# Mutating a nanobody against a VbhA domain protein

The target is an antitoxin VbhA domain-containing protein from Cyanobacteriota.

Target sequence: MANEMSAAEQQELENLRQIVERAIADGVLTQAERDAIIAAMRADGKVTYEELALVRQLVSDKVATGELKAEG

Starting nanobody, numbered sequentially along the chain: EVKLVESGGGLVQPGGSLRLSCAASGFTLSNSDIGWYRQTPGKQRDLVADILLGFGILYGDSVKGRFTISRDNTKNTVYLQMNSLKPEDTAVYYCAAYRPGGYSETYWGQGTQVTVSS

Co-folded model of the target and the binder:
């Protein structure tokens, strides 16, 4: 099967992107912000591969380079 | 050479427990996302648990509260403790690592079969 996202899935992914981008905007990711992101990822009842890829792109890669600091 | 080797799978009765191990070589787990995914025939790989660099631990909804991921950086190994196993947990379990930075690729192990059946 091809990897396809429905319109609803695309909207959920964009909502997640906005939440994450706001959370990391000051270069620091707090525990409360991580909890909020996790809640948003689970809002549709599961965590998808696309959501994990987004978090890797916006969070993990930037922590590895030092661009983002994670509290905790 | 980057390598992930899973072990610990097998046949277990409902309600039982298993502990999976994934030994990494060719890179250091402390600078990677590392976790477990599972696949049943006809479905895509589902998240079981992943330790994301700088973010924390994510669990799949169906395993939350029953499975625990842990990492021993001195042994370059990640573990999955699976308790209260159910028939629907039957799947091939894969260890997967994502190395951010200059090697932004996902590496997968061969998989280990977990079968939960009476």
């Amino acid at each position: 099967m091809a990897n396809e996202m429905s319109a609803a899935e695309q909207q959920e992914l964009e909502n997640l992107r906005q939440i994450v981008e706001r959370a990391i905007a000051d270069g620091v990711l707090t525990q409360a912000e991580r909890d909020a992101i996790i809640a948003a990822m689970r809002a549709d009842g599961k965590v998808t591969y696309e959501e994990l890829a987004l978090v890797r792109q916006l969070v993990s890669d930037k922590v590895a380079t030092g661009e983002l600091k994670a509290e905790g | 050479e980057v390598k992930l080797v899973e072990s610990g799978g097998g046949l277990v009765q409902p309600g039982g427990s298993l502990r999976l191990s994934c030994a990494a070589s060719g890179f250091t787990l402390s600078n990677s996302d590392i976790g477990w995914y599972r696949q049943t025939p006809g479905k895509q790989r589902d998240l079981v648990a992943d330790i994301l660099l700088g973010f924390g631990i994510l669990y799949g909804d169906s395993v939350k509260g029953r499975f625990t991921i842990s990492r021993d950086n001195t042994k370059n190994t990640v573990y999955l403790q699976m308790n209260s196993l159910k028939p629907e947990d039957t799947a091939v379990y894969y260890c997967a690592a994502y190395r951010p930075g200059g090697y932004s690729e996902t590496y997968w192990g061969q998989g280990t079969q977990v079968t939960v059946s009476s």

All structures and binding outcomes here are computational estimates, and none has been measured.

## 1. L58→M

Q: Is binding predicted to get worse or better with L58→M?

A: Most likely neither. In the starting design, L58 in the binder's CDR2 loop rests against target M41. Methionine is also hydrophobic and may be a fair substitute, but the mutant cannot be placed reliably enough to tell. The starting design remains the best design so far.

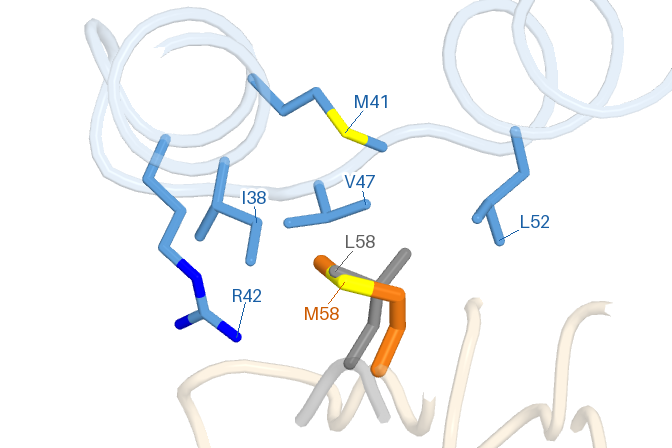
L58→M beside target I38, M41, R42, V47 and L52, with the old side chain gray, the new one orange and target residues blue. Only one of the repeated predictions is pictured each time, with dashes for its possible hydrogen bonds; the discussion ignores those that don't recur across predictions.

## 2. Y98→R and P100→R

Q: Weaker or stronger: the binder with Y98→R and P100→R?

A: Weaker, by prediction. In CDR3, Y98 lies against target R56 and hydrogen-bonds to target D61, while P100 meets target S60, D61 and A64. The mutant's pose is uncertain, but two flexible, positive side chains may be poor replacements for rings near target R56. Neither is kept.

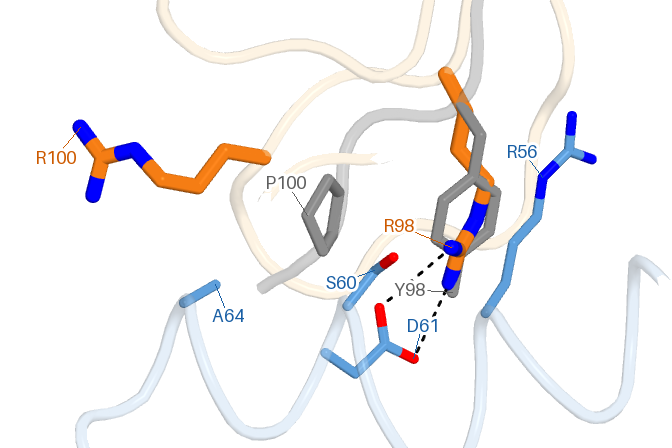
Y98→R and P100→R with target R56, S60, D61 and A64.

## 3. D50→P and L58→G

Q: What is your best estimate: do D50→P and L58→G strengthen, weaken or preserve binding?

A: They weaken it, by this estimate, and are dropped. These CDR2 mutations remove the charge that pairs with target R56 and the side chain that covers target M41. Proline and glycine could also disturb the backbone. With no reliable pose and both made together, the cause stays open.

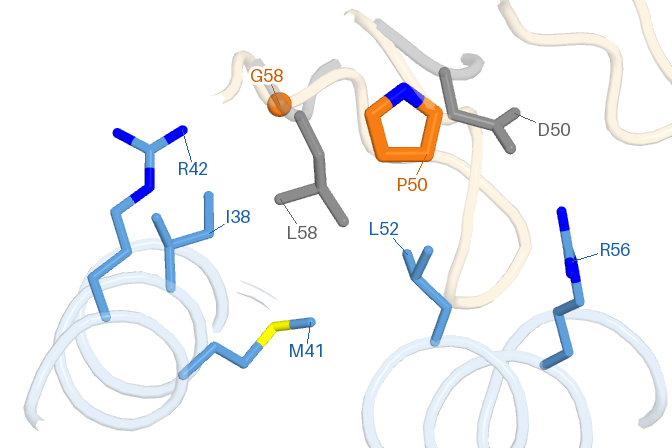
D50→P and L58→G laid onto the earlier design's pose, with target I38, M41, R42, L52 and R56.

## 4. D50→Q and L53→I

Q: Do D50→Q and L53→I leave predicted affinity intact?

A: Yes, it is about intact. In CDR2, Q50 only grazes target L52 and R56, and I53 gives up the leucine's contacts with target S60, V63 and A64. Binder D33 and position 50 both lose their salt bridges to target R56, while binder F55 gains contact with target L29. The contacts do not explain why these losses cost so little. Neither mutation is kept.

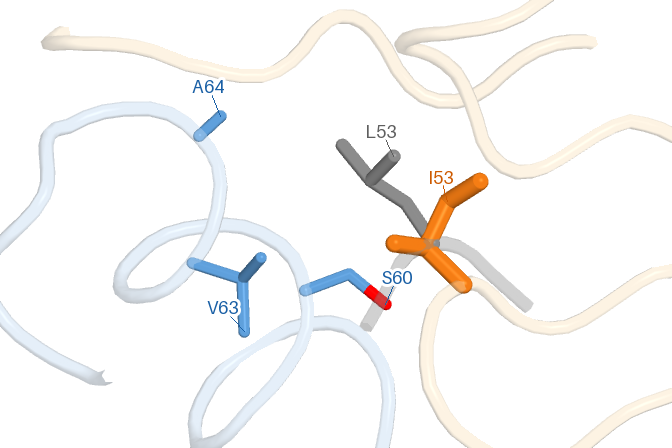
L53→I with target S60, V63 and A64.

## 5. I57→L and Y98→F

Q: Should we expect worse or better binding with I57→L and Y98→F?

A: Most likely neither. I57 in CDR2 has no lasting contact with the target. Phenylalanine at binder position 98 keeps the ring but lacks the hydroxyl, which suggests that the hydrogen bond to target D61 is dispensable here, although the mutant's pose is unreliable. The starting design stays.

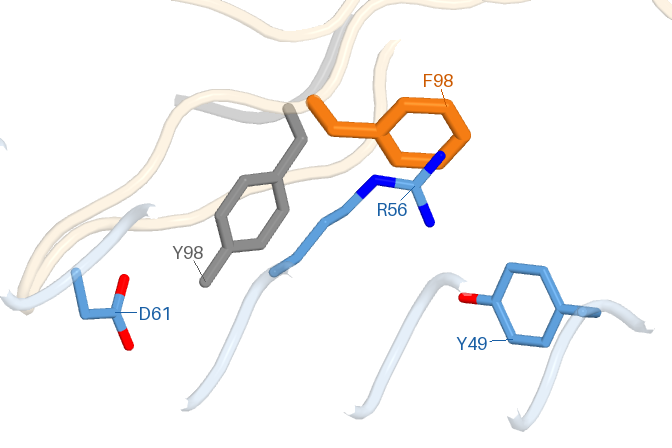
Y98→F with target Y49, R56 and D61.

## 6. Y98→V and T106→I

Q: Weaker or stronger: the binder carrying Y98→V and T106→I?

A: Neither, as modelled. In CDR3, V98 still touches target R56 but no longer reaches target D61. Binder I106 settles against target Y49, where threonine made no steady contact. This hydrophobic gain may offset the smaller side chain at 98. The pair is not carried forward.

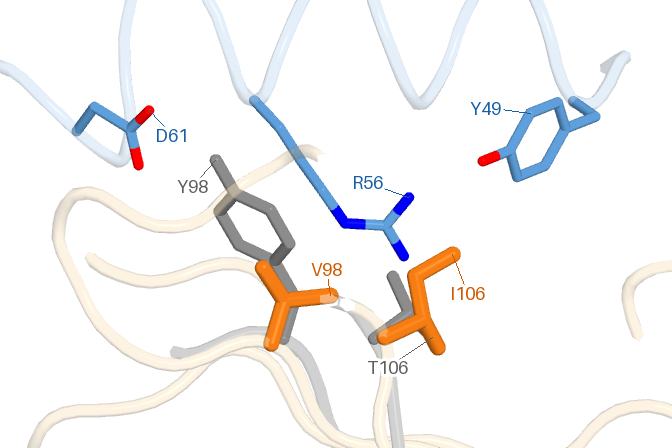
Y98→V and T106→I with target Y49, R56 and D61.

## 7. G54→V

Q: By your best estimate, does G54→V strengthen, weaken or preserve binding?

A: It strengthens it greatly, by this estimate. G54 in CDR2 only skims target L29, R34, V59, V63 and A70, a largely hydrophobic patch. Valine presses against target S60 and V63, probably filling space that glycine leaves empty.

The wider interface shifts too. Binder framework residues R45 and L47 gain backbone hydrogen bonds to target Y49 and V47, while binder D33 and Y37 lose hydrogen bonds to target S60 and R56. This mutant becomes the best design so far.

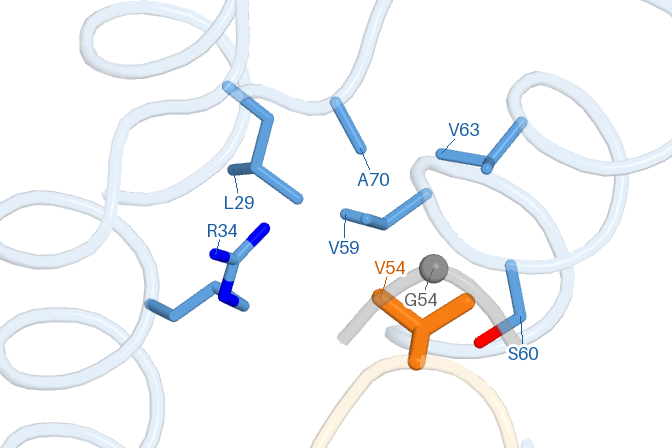
G54→V with target L29, R34, V59, S60, V63 and A70.

## 8. L58→I and G102→S

Q: Does adding L58→I and G102→S leave affinity unchanged?

A: No, predicted affinity increases. Binder L58, which touches target I38 in the V54 design, gives way to an isoleucine that leans on target V47. In CDR3, S102 brushes target T65, where glycine had no steady partner. Binder V54 trades target S60 for R34, binder P100 gains target A64, and the new framework backbone bonds disappear.

Isoleucine's branching may suit the nonpolar surface at target V47, but the credit cannot be divided. Both mutations join V54 in the best design so far.

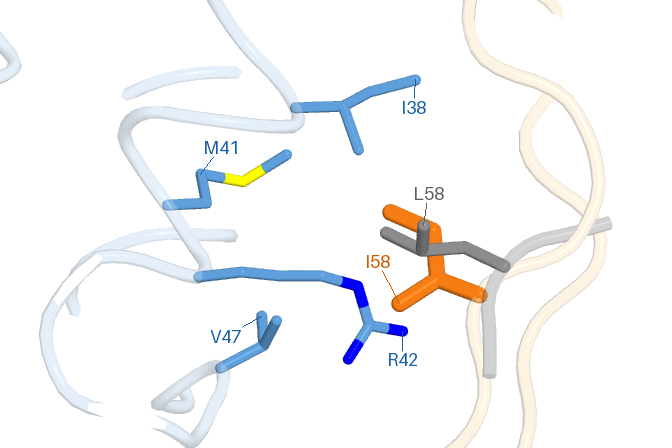
L58→I with target I38, M41, R42 and V47.

## 9. S104→Q

Q: Does modelled binding get worse or better with S104→Q?

A: Worse, most likely. S104 in CDR3 hardly reaches target D61, whereas the longer glutamine lies against it and forms a hydrogen bond. The contacts do not explain the decline, though holding a flexible polar side chain in place can cost more than its bond returns. S104 stays.

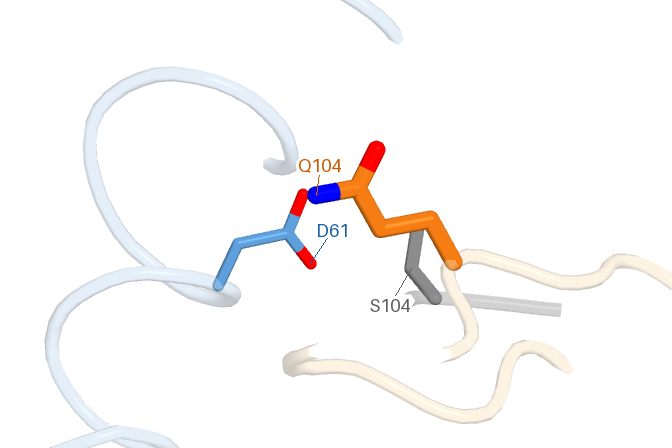
S104→Q with target D61.

## 10. L52→F and Y98→F

Q: Weaker or stronger: the binder with L52→F and Y98→F?

A: Weaker, the prediction says. In CDR2, F52 makes fuller contact with target L52 than the leucine did. Binder F98 stays against target R56 but loses the hydrogen bond to target D61. Since Y98→F is tolerated in mutant 5, bulk at 52 is a plausible cause, though the backgrounds differ. Both are dropped.

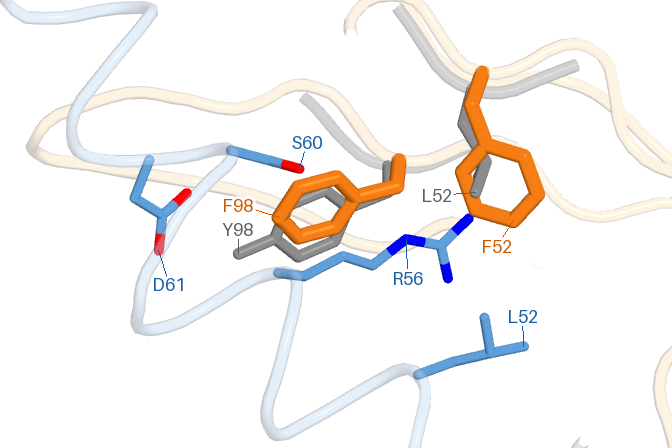
L52→F and Y98→F with target L52, R56, S60 and D61.

## 11. Y59→R

Q: Would you estimate that Y59→R strengthens, weakens or preserves binding?

A: It roughly preserves it, by this estimate. Y59 in CDR2 makes a backbone hydrogen bond with target R42, which the new arginine only grazes. A salt bridge appears between binder D46 and target K46 and may compensate. With no clear gain, Y59 stays.

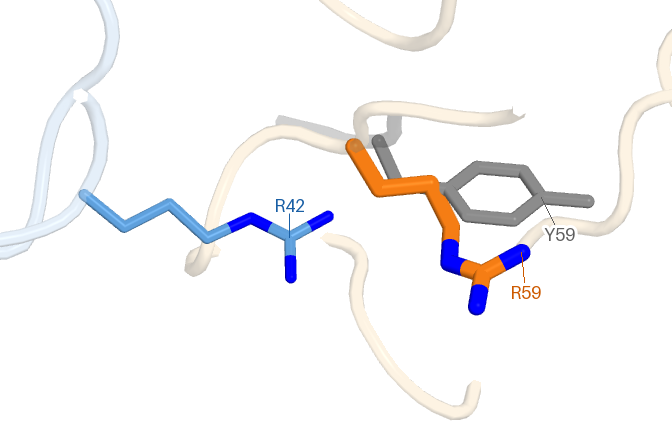
Y59→R with target R42.

## 12. Y98→V

Q: Does Y98→V on its own leave affinity intact?

A: No, predicted affinity drops sharply. Valine still touches target R56 but cannot hydrogen-bond to target D61. Binder D33 also loses its close fit against target R56, and binder P100 leaves target A64, so the ring may support its neighbors. The milder result in mutant 6 could reflect help from I106 or the different background. Y98 stays.

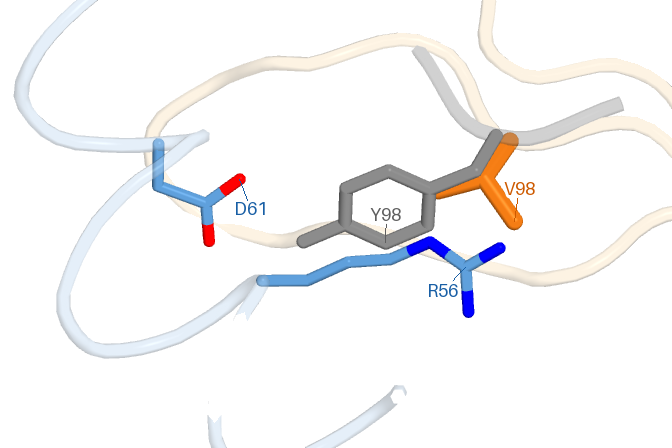
Y98→V with target R56 and D61.

## 13. F55→H and Y98→E

Q: Is binding expected to get worse or better with F55→H and Y98→E?

A: Far worse, most likely. F55 in CDR2 nestles among target R34, I37, I38, V55 and V59, a mostly nonpolar site that should suit histidine less well. Glutamate at binder position 98 removes a ring and could repel target D61. Either might do the damage, and the mutant has no dependable pose. Neither is kept.

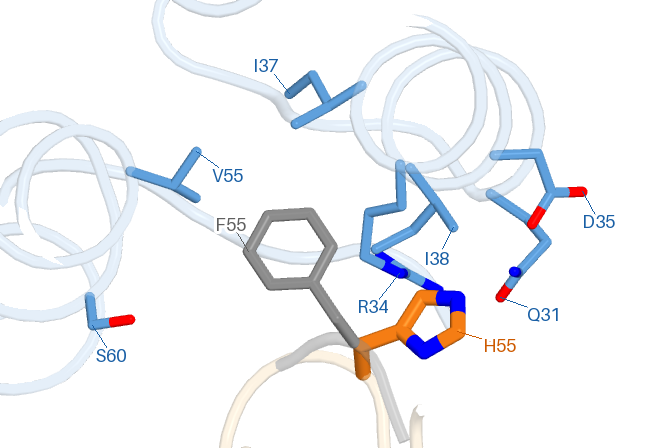
F55→H with target residues including R34, I37, I38 and V55.

## 14. I58→L and E105→K

Q: Weaker or stronger: the binder with I58→L and E105→K?

A: Weaker, as computed. Leucine at binder position 58 touches target V47 just as isoleucine does, and CDR3 position 105 has no steady contact with either charge. The result fits a preference for isoleucine, as mutant 8 does, but the contacts do not explain it and the charge reversal may contribute. Both are dropped.

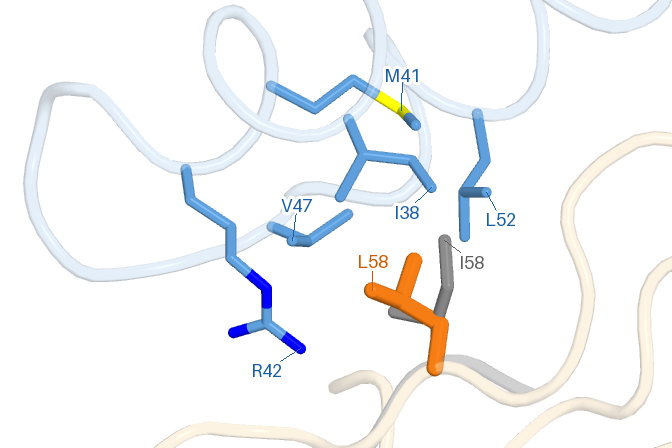
I58→L with target I38, M41, R42, V47 and L52.

## 15. D33→E and V54→L

Q: What is your best estimate: do D33→E and V54→L strengthen, weaken or preserve binding?

A: They weaken it, by this estimate. In CDR1, E33 keeps the salt bridge to target R56 but loses aspartate's close packing. Binder L54 still meets target V63, with a backbone hydrogen bond to target R34 replacing valine's packing there. Binder P100 loses target A64. One or both side chains may be too long, and neither is kept.

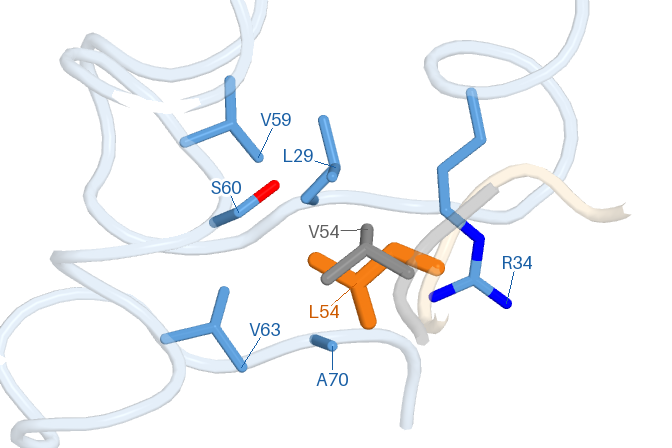
V54→L with target L29, R34, V59, S60, V63 and A70.

## 16. D50→A and Y98→R

Q: Does affinity stay intact with D50→A and Y98→R?

A: No, computed affinity falls steeply. Binder A50 gives up the salt bridge to target R56. Binder R98 pairs with target D61 but also brings its positive charge close to target R56. That target arginine thus loses an acidic partner and gains a like-charged neighbor, a plausible reason for the fall. The pair is discarded.

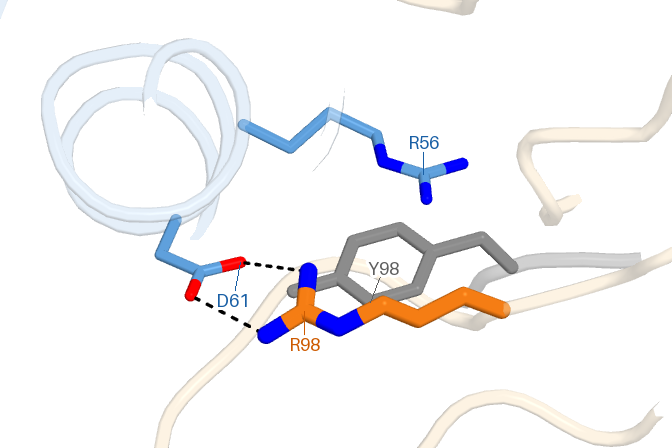
Y98→R with target R56 and D61.

## 17. L52→I and P100→A

Q: Does predicted binding get worse or better with L52→I and P100→A?

A: Worse, most likely. In CDR2, I52 sits more firmly against target L52 than leucine does. In CDR3, A100 keeps target S60 but loses target A64, and the loop may loosen without proline. Either mutation could be responsible, and neither is kept.

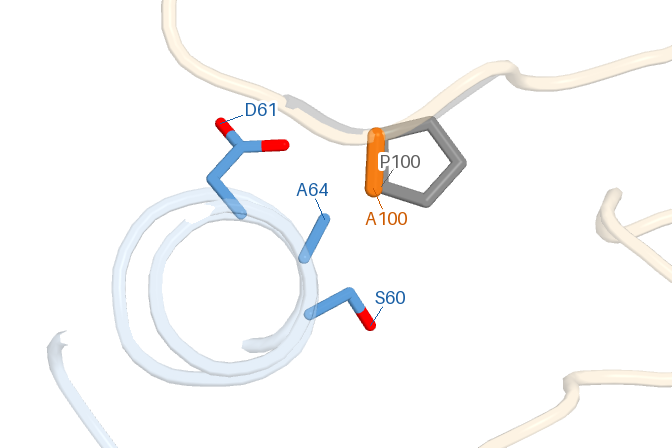
P100→A with target S60, D61 and A64.

## What this target wants from a binder

The best design overall is mutant 8, carrying G54→V, L58→I and G102→S. It is predicted to bind far better than the starting design, with moderate confidence in its modelled interface.

Final sequence: EVKLVESGGGLVQPGGSLRLSCAASGFTLSNSDIGWYRQTPGKQRDLVADILLVFGIIYGDSVKGRFTISRDNTKNTVYLQMNSLKPEDTAVYYCAAYRPGSYSETYWGQGTQVTVSS

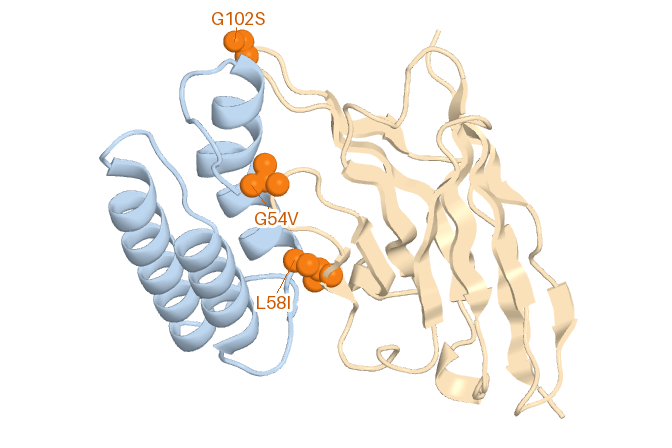
The final complex, with the target pale blue, the binder pale orange and the side chains that differ from the start as orange spheres.

The predictions favor a CDR2 that covers the target's hydrophobic surface. Valine at binder position 54, against target R34 and V63, is the only gain traced to a single mutation. Beside it, aromatic F55 lies among target I37, I38, V55 and V59. Binder I58, against target V47, and S102 are favored as a pair. Framework Y37 and L47 add nonpolar contacts, and binder D61 pairs with target R42, though these positions are untested.

Around target R56, the favored design offers acidic D33 and D50 and an aromatic ring at 98, with P100 against target S60 and A64. There is some latitude, since the starting design tolerates paired mutations that include Q50, F98 or V98.

The predictions argue against shrinking Y98 on its own. They also disfavor mutants with a charge at 98, histidine at 55, proline or alanine at 50, longer side chains at 33 and 54, or replacements for binder L52 or P100, although all that evidence comes from pairs. An added contact is not enough by itself: Q104 gains a hydrogen bond and is still predicted to bind more weakly.